Q: The target is a HEPN domain-containing protein from Bradyrhizobium.

Target sequence: MVDDAELHIDKLAYAVALLEGAKRIHSSAPGEDISRIGIPFYLLIGFSIENGLKALLQFQGQHQRDVQRSHDLAGLLAITEGLRERLWPGAAKDVEHLSRYHKEYWFRYPESAATADVFKAESACMMVDHLLAHIAHLMATEKSSAI

Starting minibinder: MSEPERYIESAKSAAEKLAENLLKKMSKDDPAYKKIRKGIKELDKLVKNYPEFSKALSKLLSDLLEQIRKNR

Co-folded model of the target and the binder:
């Protein structure tokens, strides 16, 4: 058993910090046209989700290189244990929607980002707030997978 | 996006359950005990004011993660 318990907690804390960054972008320009600030916002949202899911997967003993290097948010969510059942029923669809853009690096380039069909910034923040809260709760109430 | 108000309620529930789990194991004299209790109360007050709710949730999650780290 490899017990690197501090790494998954640190990764989840990083996910919370990324979400905080996205929230600050949004709050600095409420109602601002998404085409001006949306690219950095959705980059942070995507990486917040990615790091939160990877934190849980590490907690559950899934350390494989292809998992740790993945940007496929829908794929990462699908291999978690116990998380989907805790989430609001529409969450998997919202993660899958963002995953299509995130895994293809759409938010790295302005020309592709300008055509992305994304959520309202506030709604995206709400979804990730809820995702990270459930991940944190699961990690605190479940035993780290050494079995 | 589906029903964002439902995300707020679900996030609050998860954070409160996590907080109560940690508080059961803590002395009421621990400075972190009062900080976490205050965070829960702030979430309750702010459930209909999302920008402030979101800020309070980030603060509470950070405090809870720090407490989890200390407990390990």
């Amino acid at each position: 058993m490899v017990d690197d318990a501090e790494l998954h907690i640190d990764k989840l804390a990083y996910a919370v910090a990324l979400l905080e960054g996205a929230k600050r972008i949004h709050s600095s320009a409420p109602g601002e046209d998404i085409s001006r600030i949306g690219i950095p916002f959705y980059l942070l949202i995507g990486f917040s989700i990615e790091n939160g899911l990877k934190a849980l997967l590490q907690f559950q003993g899934q350390h494989q290189r292809d998992v740790q290097r993945s940007h496929d948010l829908a794929g990462l969510l699908a291999i978690t244990e116990g998380l989907r059942e805790r989430l609001w029923p529409g969450a998997a669809k919202d993660v899958e929607h963002l995953s299509r853009y995130h895994k293809e690096y759409w938010f790295r380039y302005p020309e592709s980002a300008a055509t992305a069909d994304v959520f309202k910034a506030e709604s995206a923040c709400m979804m990730v707030d809820h995702l990270l809260a459930h991940i944190a709760h699961l990690m605190a109430t479940e035993k780290s997978s050494a079995i | 996006m589906s029903e964002p108000e439902r995300y707020i309620e679900s996030a609050k529930s998860a954070a409160e359950k996590l907080a109560e789990n940690l508080l059961k194991k803590m002395s009421k004299d621990d400075p972190a005990y009062k900080k976490i209790r205050k965070g829960i109360k702030e979430l309750d007050k702010l459930v209909k004011n999302y920008p402030e709710f979101s800020k309070a949730l980030s603060k509470l999650l950070s405090d809870l993660l720090e407490q989890i780290r200390k407990n390990r």

A: All structures and binding outcomes here are computed, not measured.

Q: The first variant is R6K/A14F/R69E. Binder R6 rests on target W88, A14 on target A133 and H134, and R69 forms a salt bridge with target D10. Is predicted binding unchanged?

A: No, it drops sharply, and no reliable pose emerges. Phenylalanine may crowd the target helix, and glutamate may repel D10.

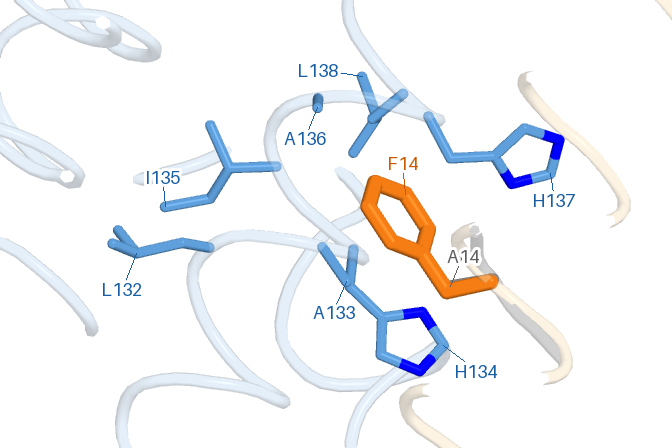
A14F is overlaid on the earlier pose near target A133 and H134, with the old side chain gray, the new orange and target residues blue. In every panel, a dashed line is a polar contact in that particular model; the text follows the consensus of the predictions, so the two can differ.

Q: In Y7H/A14T/L65F, A14 changes with Y7, which nestles among target W88, A91, M126, M127 and H130, and L65, which meets target L12 and A13. Stronger or weaker?

A: Much weaker, by prediction, with no settled pose. Histidine may fill tyrosine's largely hydrophobic site poorly, though no edit is isolated.

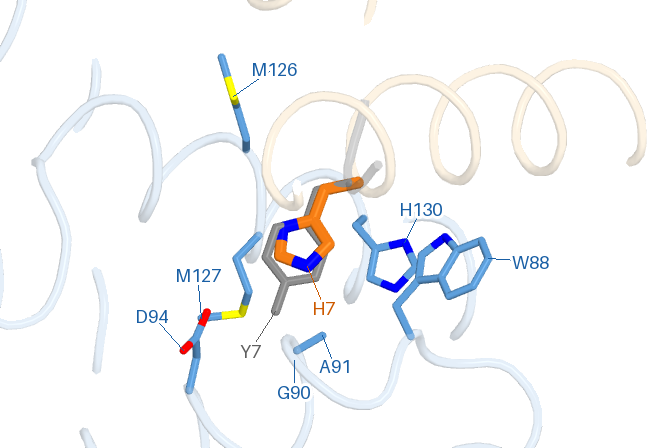
Y7H is shown with target W88, D94 and M126.

Q: A11S/R69N alters the alanine against target H130 and the arginine paired with target D10. Does it outperform the start?

A: No, it is predicted to underperform badly, and its placement is uncertain. Asparagine cannot keep the salt bridge, and serine may bury a hydroxyl unfavorably.

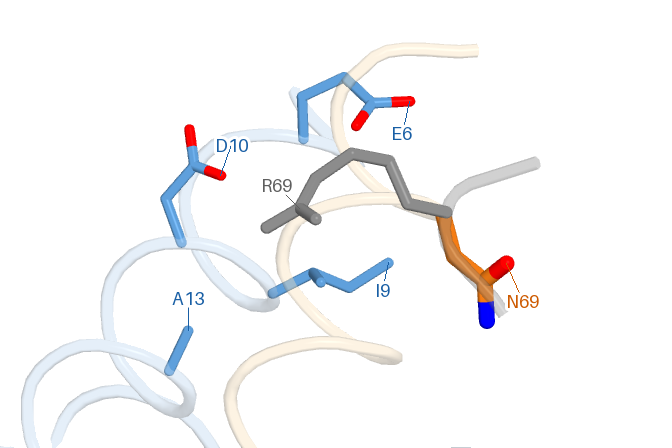
R69N is overlaid on the earlier pose near target I9 and D10.

Q: S54Y/R69Y replaces that arginine and a serine hydrogen-bonded to target K23 and D129. Does binding stay the same?

A: No, modelled binding falls steeply, without a dependable pose. A ring may not fit the serine's polar niche, and Y69 lacks the positive charge.

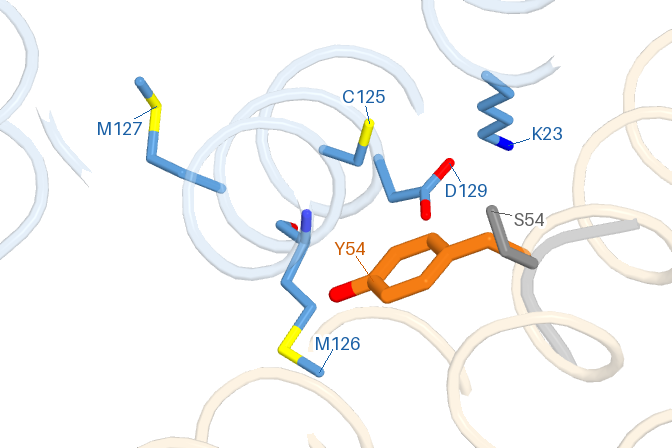
S54Y is overlaid on the earlier pose near target K23 and D129.

Q: Binder L61 lies against target A133, and R72 against target A5. Is L61E/R72D stronger or weaker?

A: Far weaker in the prediction. E61 sits near target D129, suggesting charge repulsion, while D72 only grazes target A5 and E6.

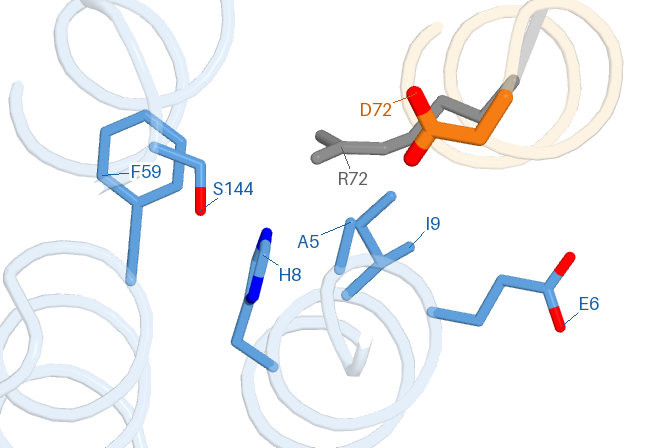
R72D is shown with target A5, E6 and I9.

Q: S2F/L61V changes the same leucine and a loop serine that skims target G90 and D94. Does it beat the start?

A: No, it is predicted to bind less well. F2 reaches target S123, but V61 hardly meets target V16 and A133, so valine may be too short.

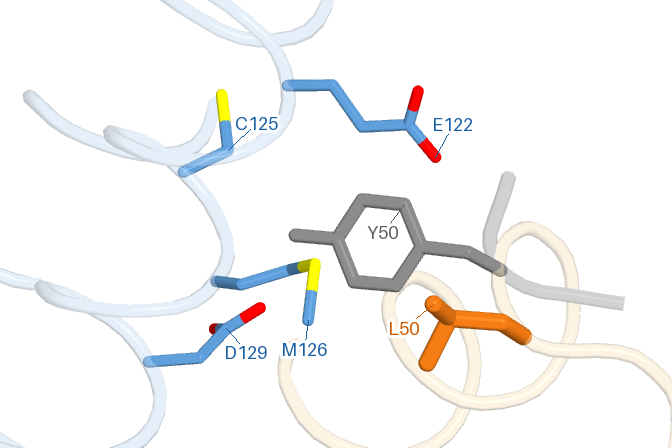
S2F is shown near target S123, with the old binder overlaid on the new pose.

Q: Binder A15 brushes target A133, K17 leans on target H137, and L57 on target D129. Does A15V/K17H/L57N leave binding unchanged?

A: No, computed binding goes far down. With no trustworthy pose, contacts cannot explain why.

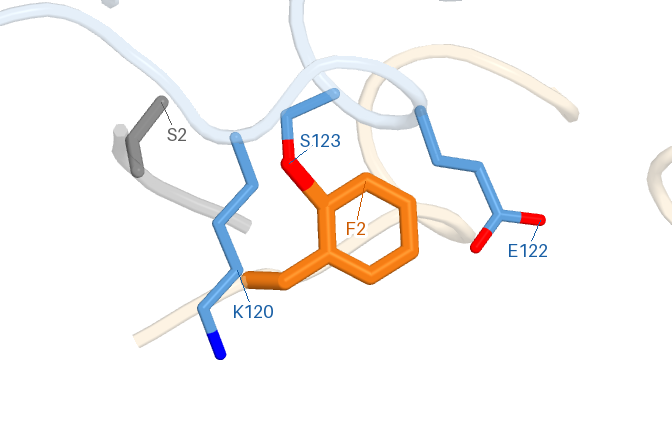
""" 

Q: A11N/Y50L alters the alanine against target H130 and a tyrosine that hydrogen-bonds to target D129 and the M126 backbone. Stronger or weaker?

A: Much weaker, as modelled, with no clear pose. Leucine cannot make those bonds, and asparagine may crowd position 11.

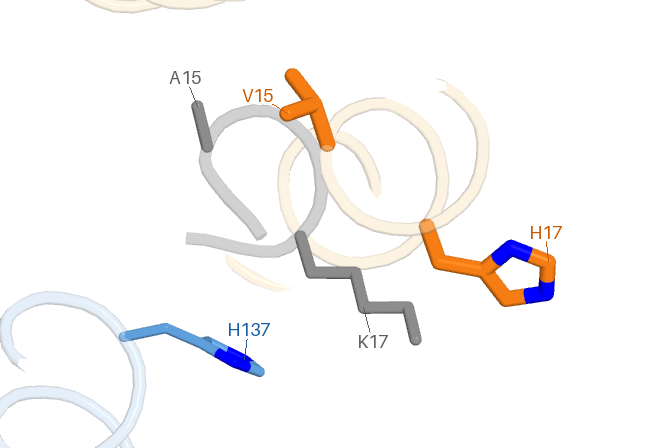
Q: A14V/R69Y enlarges the alanine on target A133 and H134 and replaces target D10's partner. Does it outperform the start?

A: No, predicted binding is far worse. V14 adds contact with target H137, and Y69 lies on target E6 and I9. The salt bridge and binder S10's backbone bond to H134 disappear, which may outweigh the added packing.

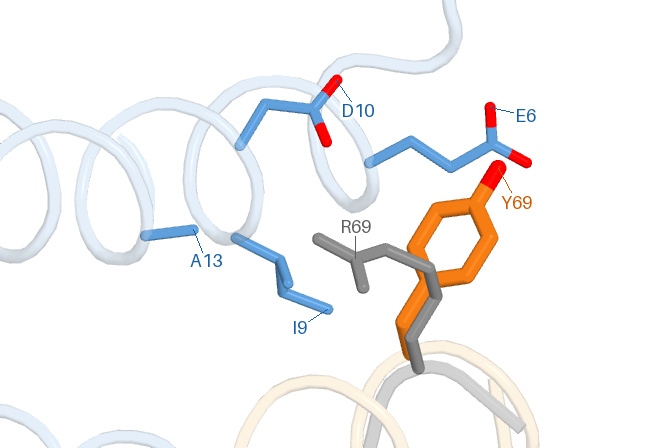
R69Y is shown with target E6, I9 and D10.

Q: Binder Y7 hydrogen-bonds to target D94 and the A91 backbone, while K17 touches target H137. Is binding unchanged with Y7F/K17Y?

A: No, predicted binding goes down. Both rings retain the packing, but F7 loses those bonds, and binder S10 its backbone bond. The Y7 hydroxyl probably matters.

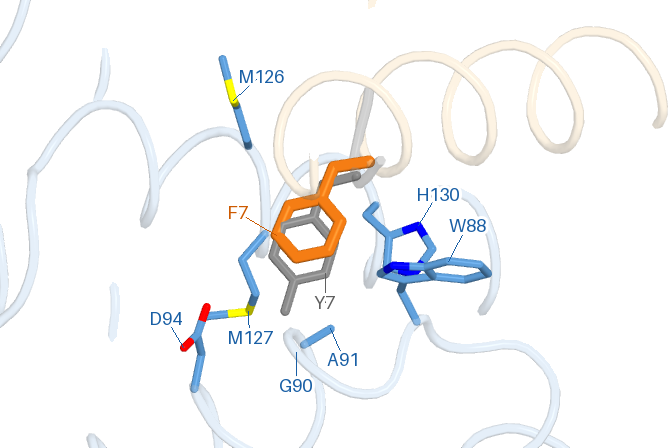
Y7F is shown with target W88, A91 and D94.

Q: A11Q/A14L/S54M enlarges residues facing target H130, A133 and K23, respectively. Stronger or weaker?

A: Far weaker by computation, with no convincing pose. These positions probably lie too close to the target for such bulk.

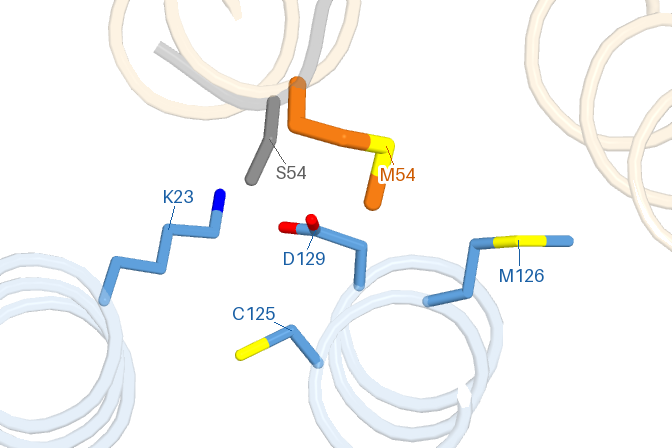
S54M is shown with target K23 and D129.

Q: Binder E3 has no steady contact, and K17 rests on target H137. Does E3K/K17A outperform the start?

A: Yes, it is predicted to, and it becomes the best design so far. A17 still meets H137. K3 only brushes target S123, but binder S2 and P4 gain contacts there, while Y50 loses its bond to target D129. Reversing the charge at position 3 may suit nearby target acids.

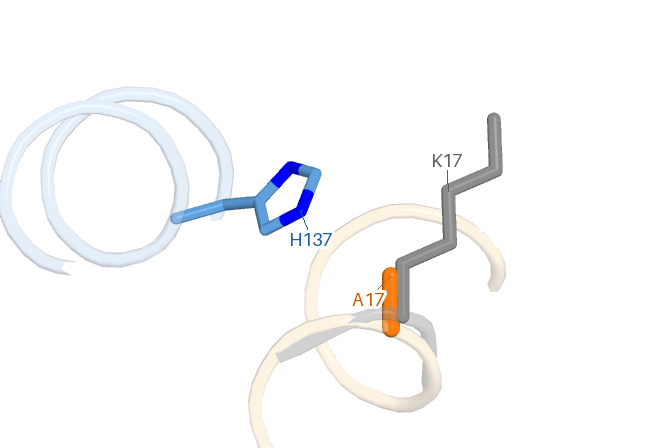
K17A is shown with target H137.

Q: On that design, S54E/R69W replaces the partners of target K23, D129 and D10. Does binding hold steady?

A: No, expected binding plunges, and the pose is unresolved. Glutamate may repel D129, and tryptophan cannot form the salt bridge.

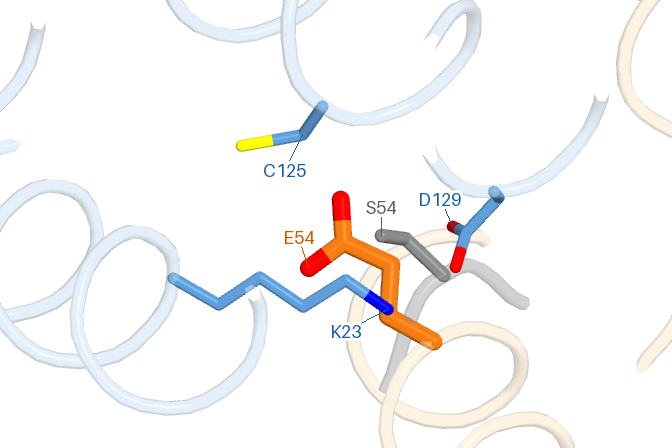
S54E is shown with target K23 and D129.

Q: Binder R6 touches target W88, A17 meets target H137, and N21 scarcely reaches target A140. Is R6E/A17E/N21Y stronger or weaker?

A: Stronger in the prediction, so all three edits carry forward. E6 keeps the W88 contact, E17 lightly touches target R86 and H137, Y21 rests on target T141, and binder I68 gains A140. Broader packing may be the reason.

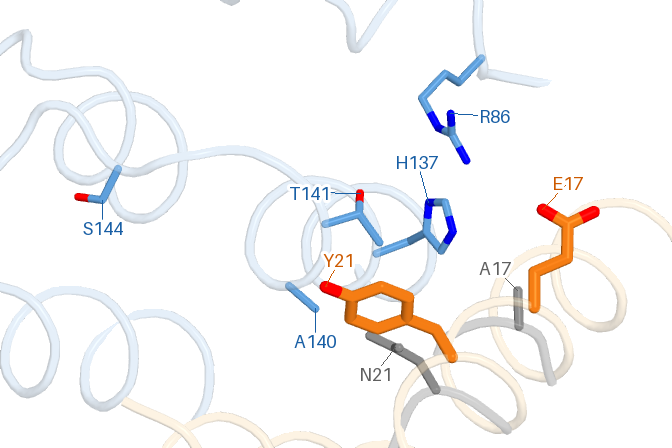
N21Y and A17E are shown with target R86, H137, A140 and T141.

Q: Binder F53 now lies on target M126, and L61 on target L132 and A133. Does F53N/L61G beat the best design so far?

A: No, its predicted binding is much poorer, with no reliable placement. Both edits remove hydrophobic bulk, and glycine may destabilize the helix.

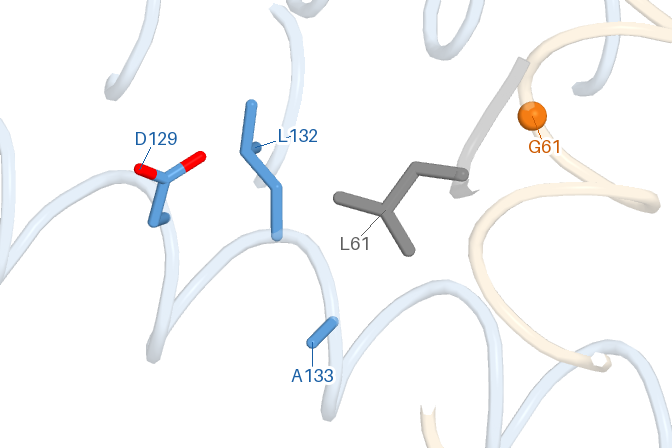
L61G is shown with target D129, L132 and A133.

Q: Binder P4 touches target E122, S123 and M126, and L18 touches target A136 and H137. Does P4E/L18A leave binding unchanged?

A: No, predicted binding goes up, and both edits stay. E4 hydrogen-bonds to S123, and A18 retains H137. Binder K3 now pairs with target D94 and L22 meets target A140, while binder M1 and S2 lose contacts. The first helix may seat better.

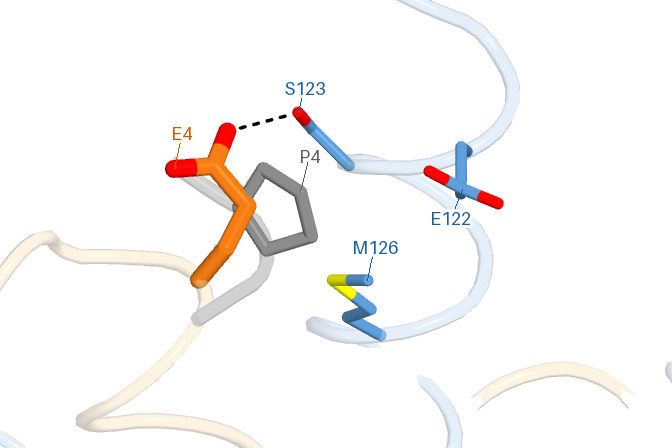
P4E is shown with target E122, S123 and M126.

Q: Binder A14 faces target A133 and H134, and Y21 covers target A140 and T141. Is A14D/Y21L stronger or weaker?

A: Much weaker, as modelled. D14 hydrogen-bonds to target H134 and H137, but L21 keeps only T141. Binder S10 loses its bond to H134, and E17 a salt bridge to target R86. Burying aspartate may cost more than its bonds repay.

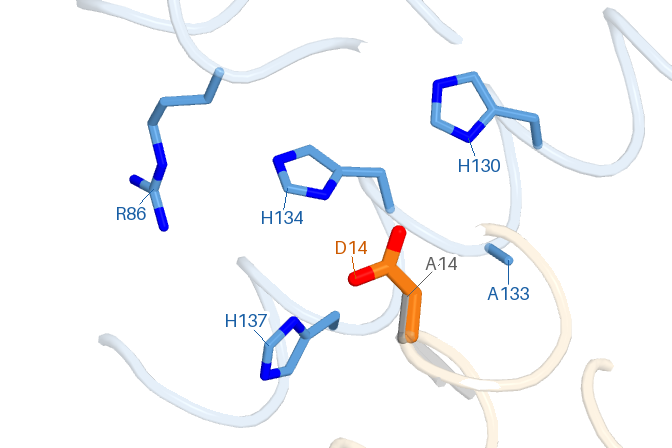
A14D is shown with target A133, H134 and H137.

Q: Which design is best overall?

A: The one carrying E3K/P4E/R6E/K17E/L18A/N21Y, predicted to bind far better than the start: MSKEEEYIESAKSAAEEAAEYLLKKMSKDDPAYKKIRKGIKELDKLVKNYPEFSKALSKLLSDLLEQIRKNR

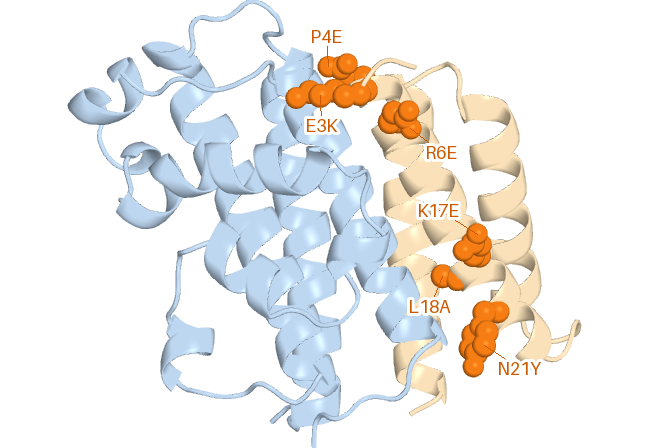
The final complex shows the target in pale blue and the binder in pale orange, with changed side chains as orange spheres.

Q: What does this target want from a binder?

A: Edits come in groups, so individual preferences are inferred. On the binder's first helix, the predictions favor tyrosine at 7, its ring among target W88, M126 and M127 and its hydroxyl on D94. They favor serine at 10 and alanines at 11 and 14 against target H130, A133 and H134. Around these, binder K3 and E17 pair with target D94 and R86, E4 bonds to target S123, and Y21 covers target A140 and T141.

On the third helix, they favor tyrosine at 50 beside target M126, small polar residues at 54 and 58 for target K23, leucines at 57, 61 and 65, and arginine at 69 for target E6 and D10. They disfavor enlarging 11, 14 or 54, shrinking or charging 61, and removing the positive charge at 69.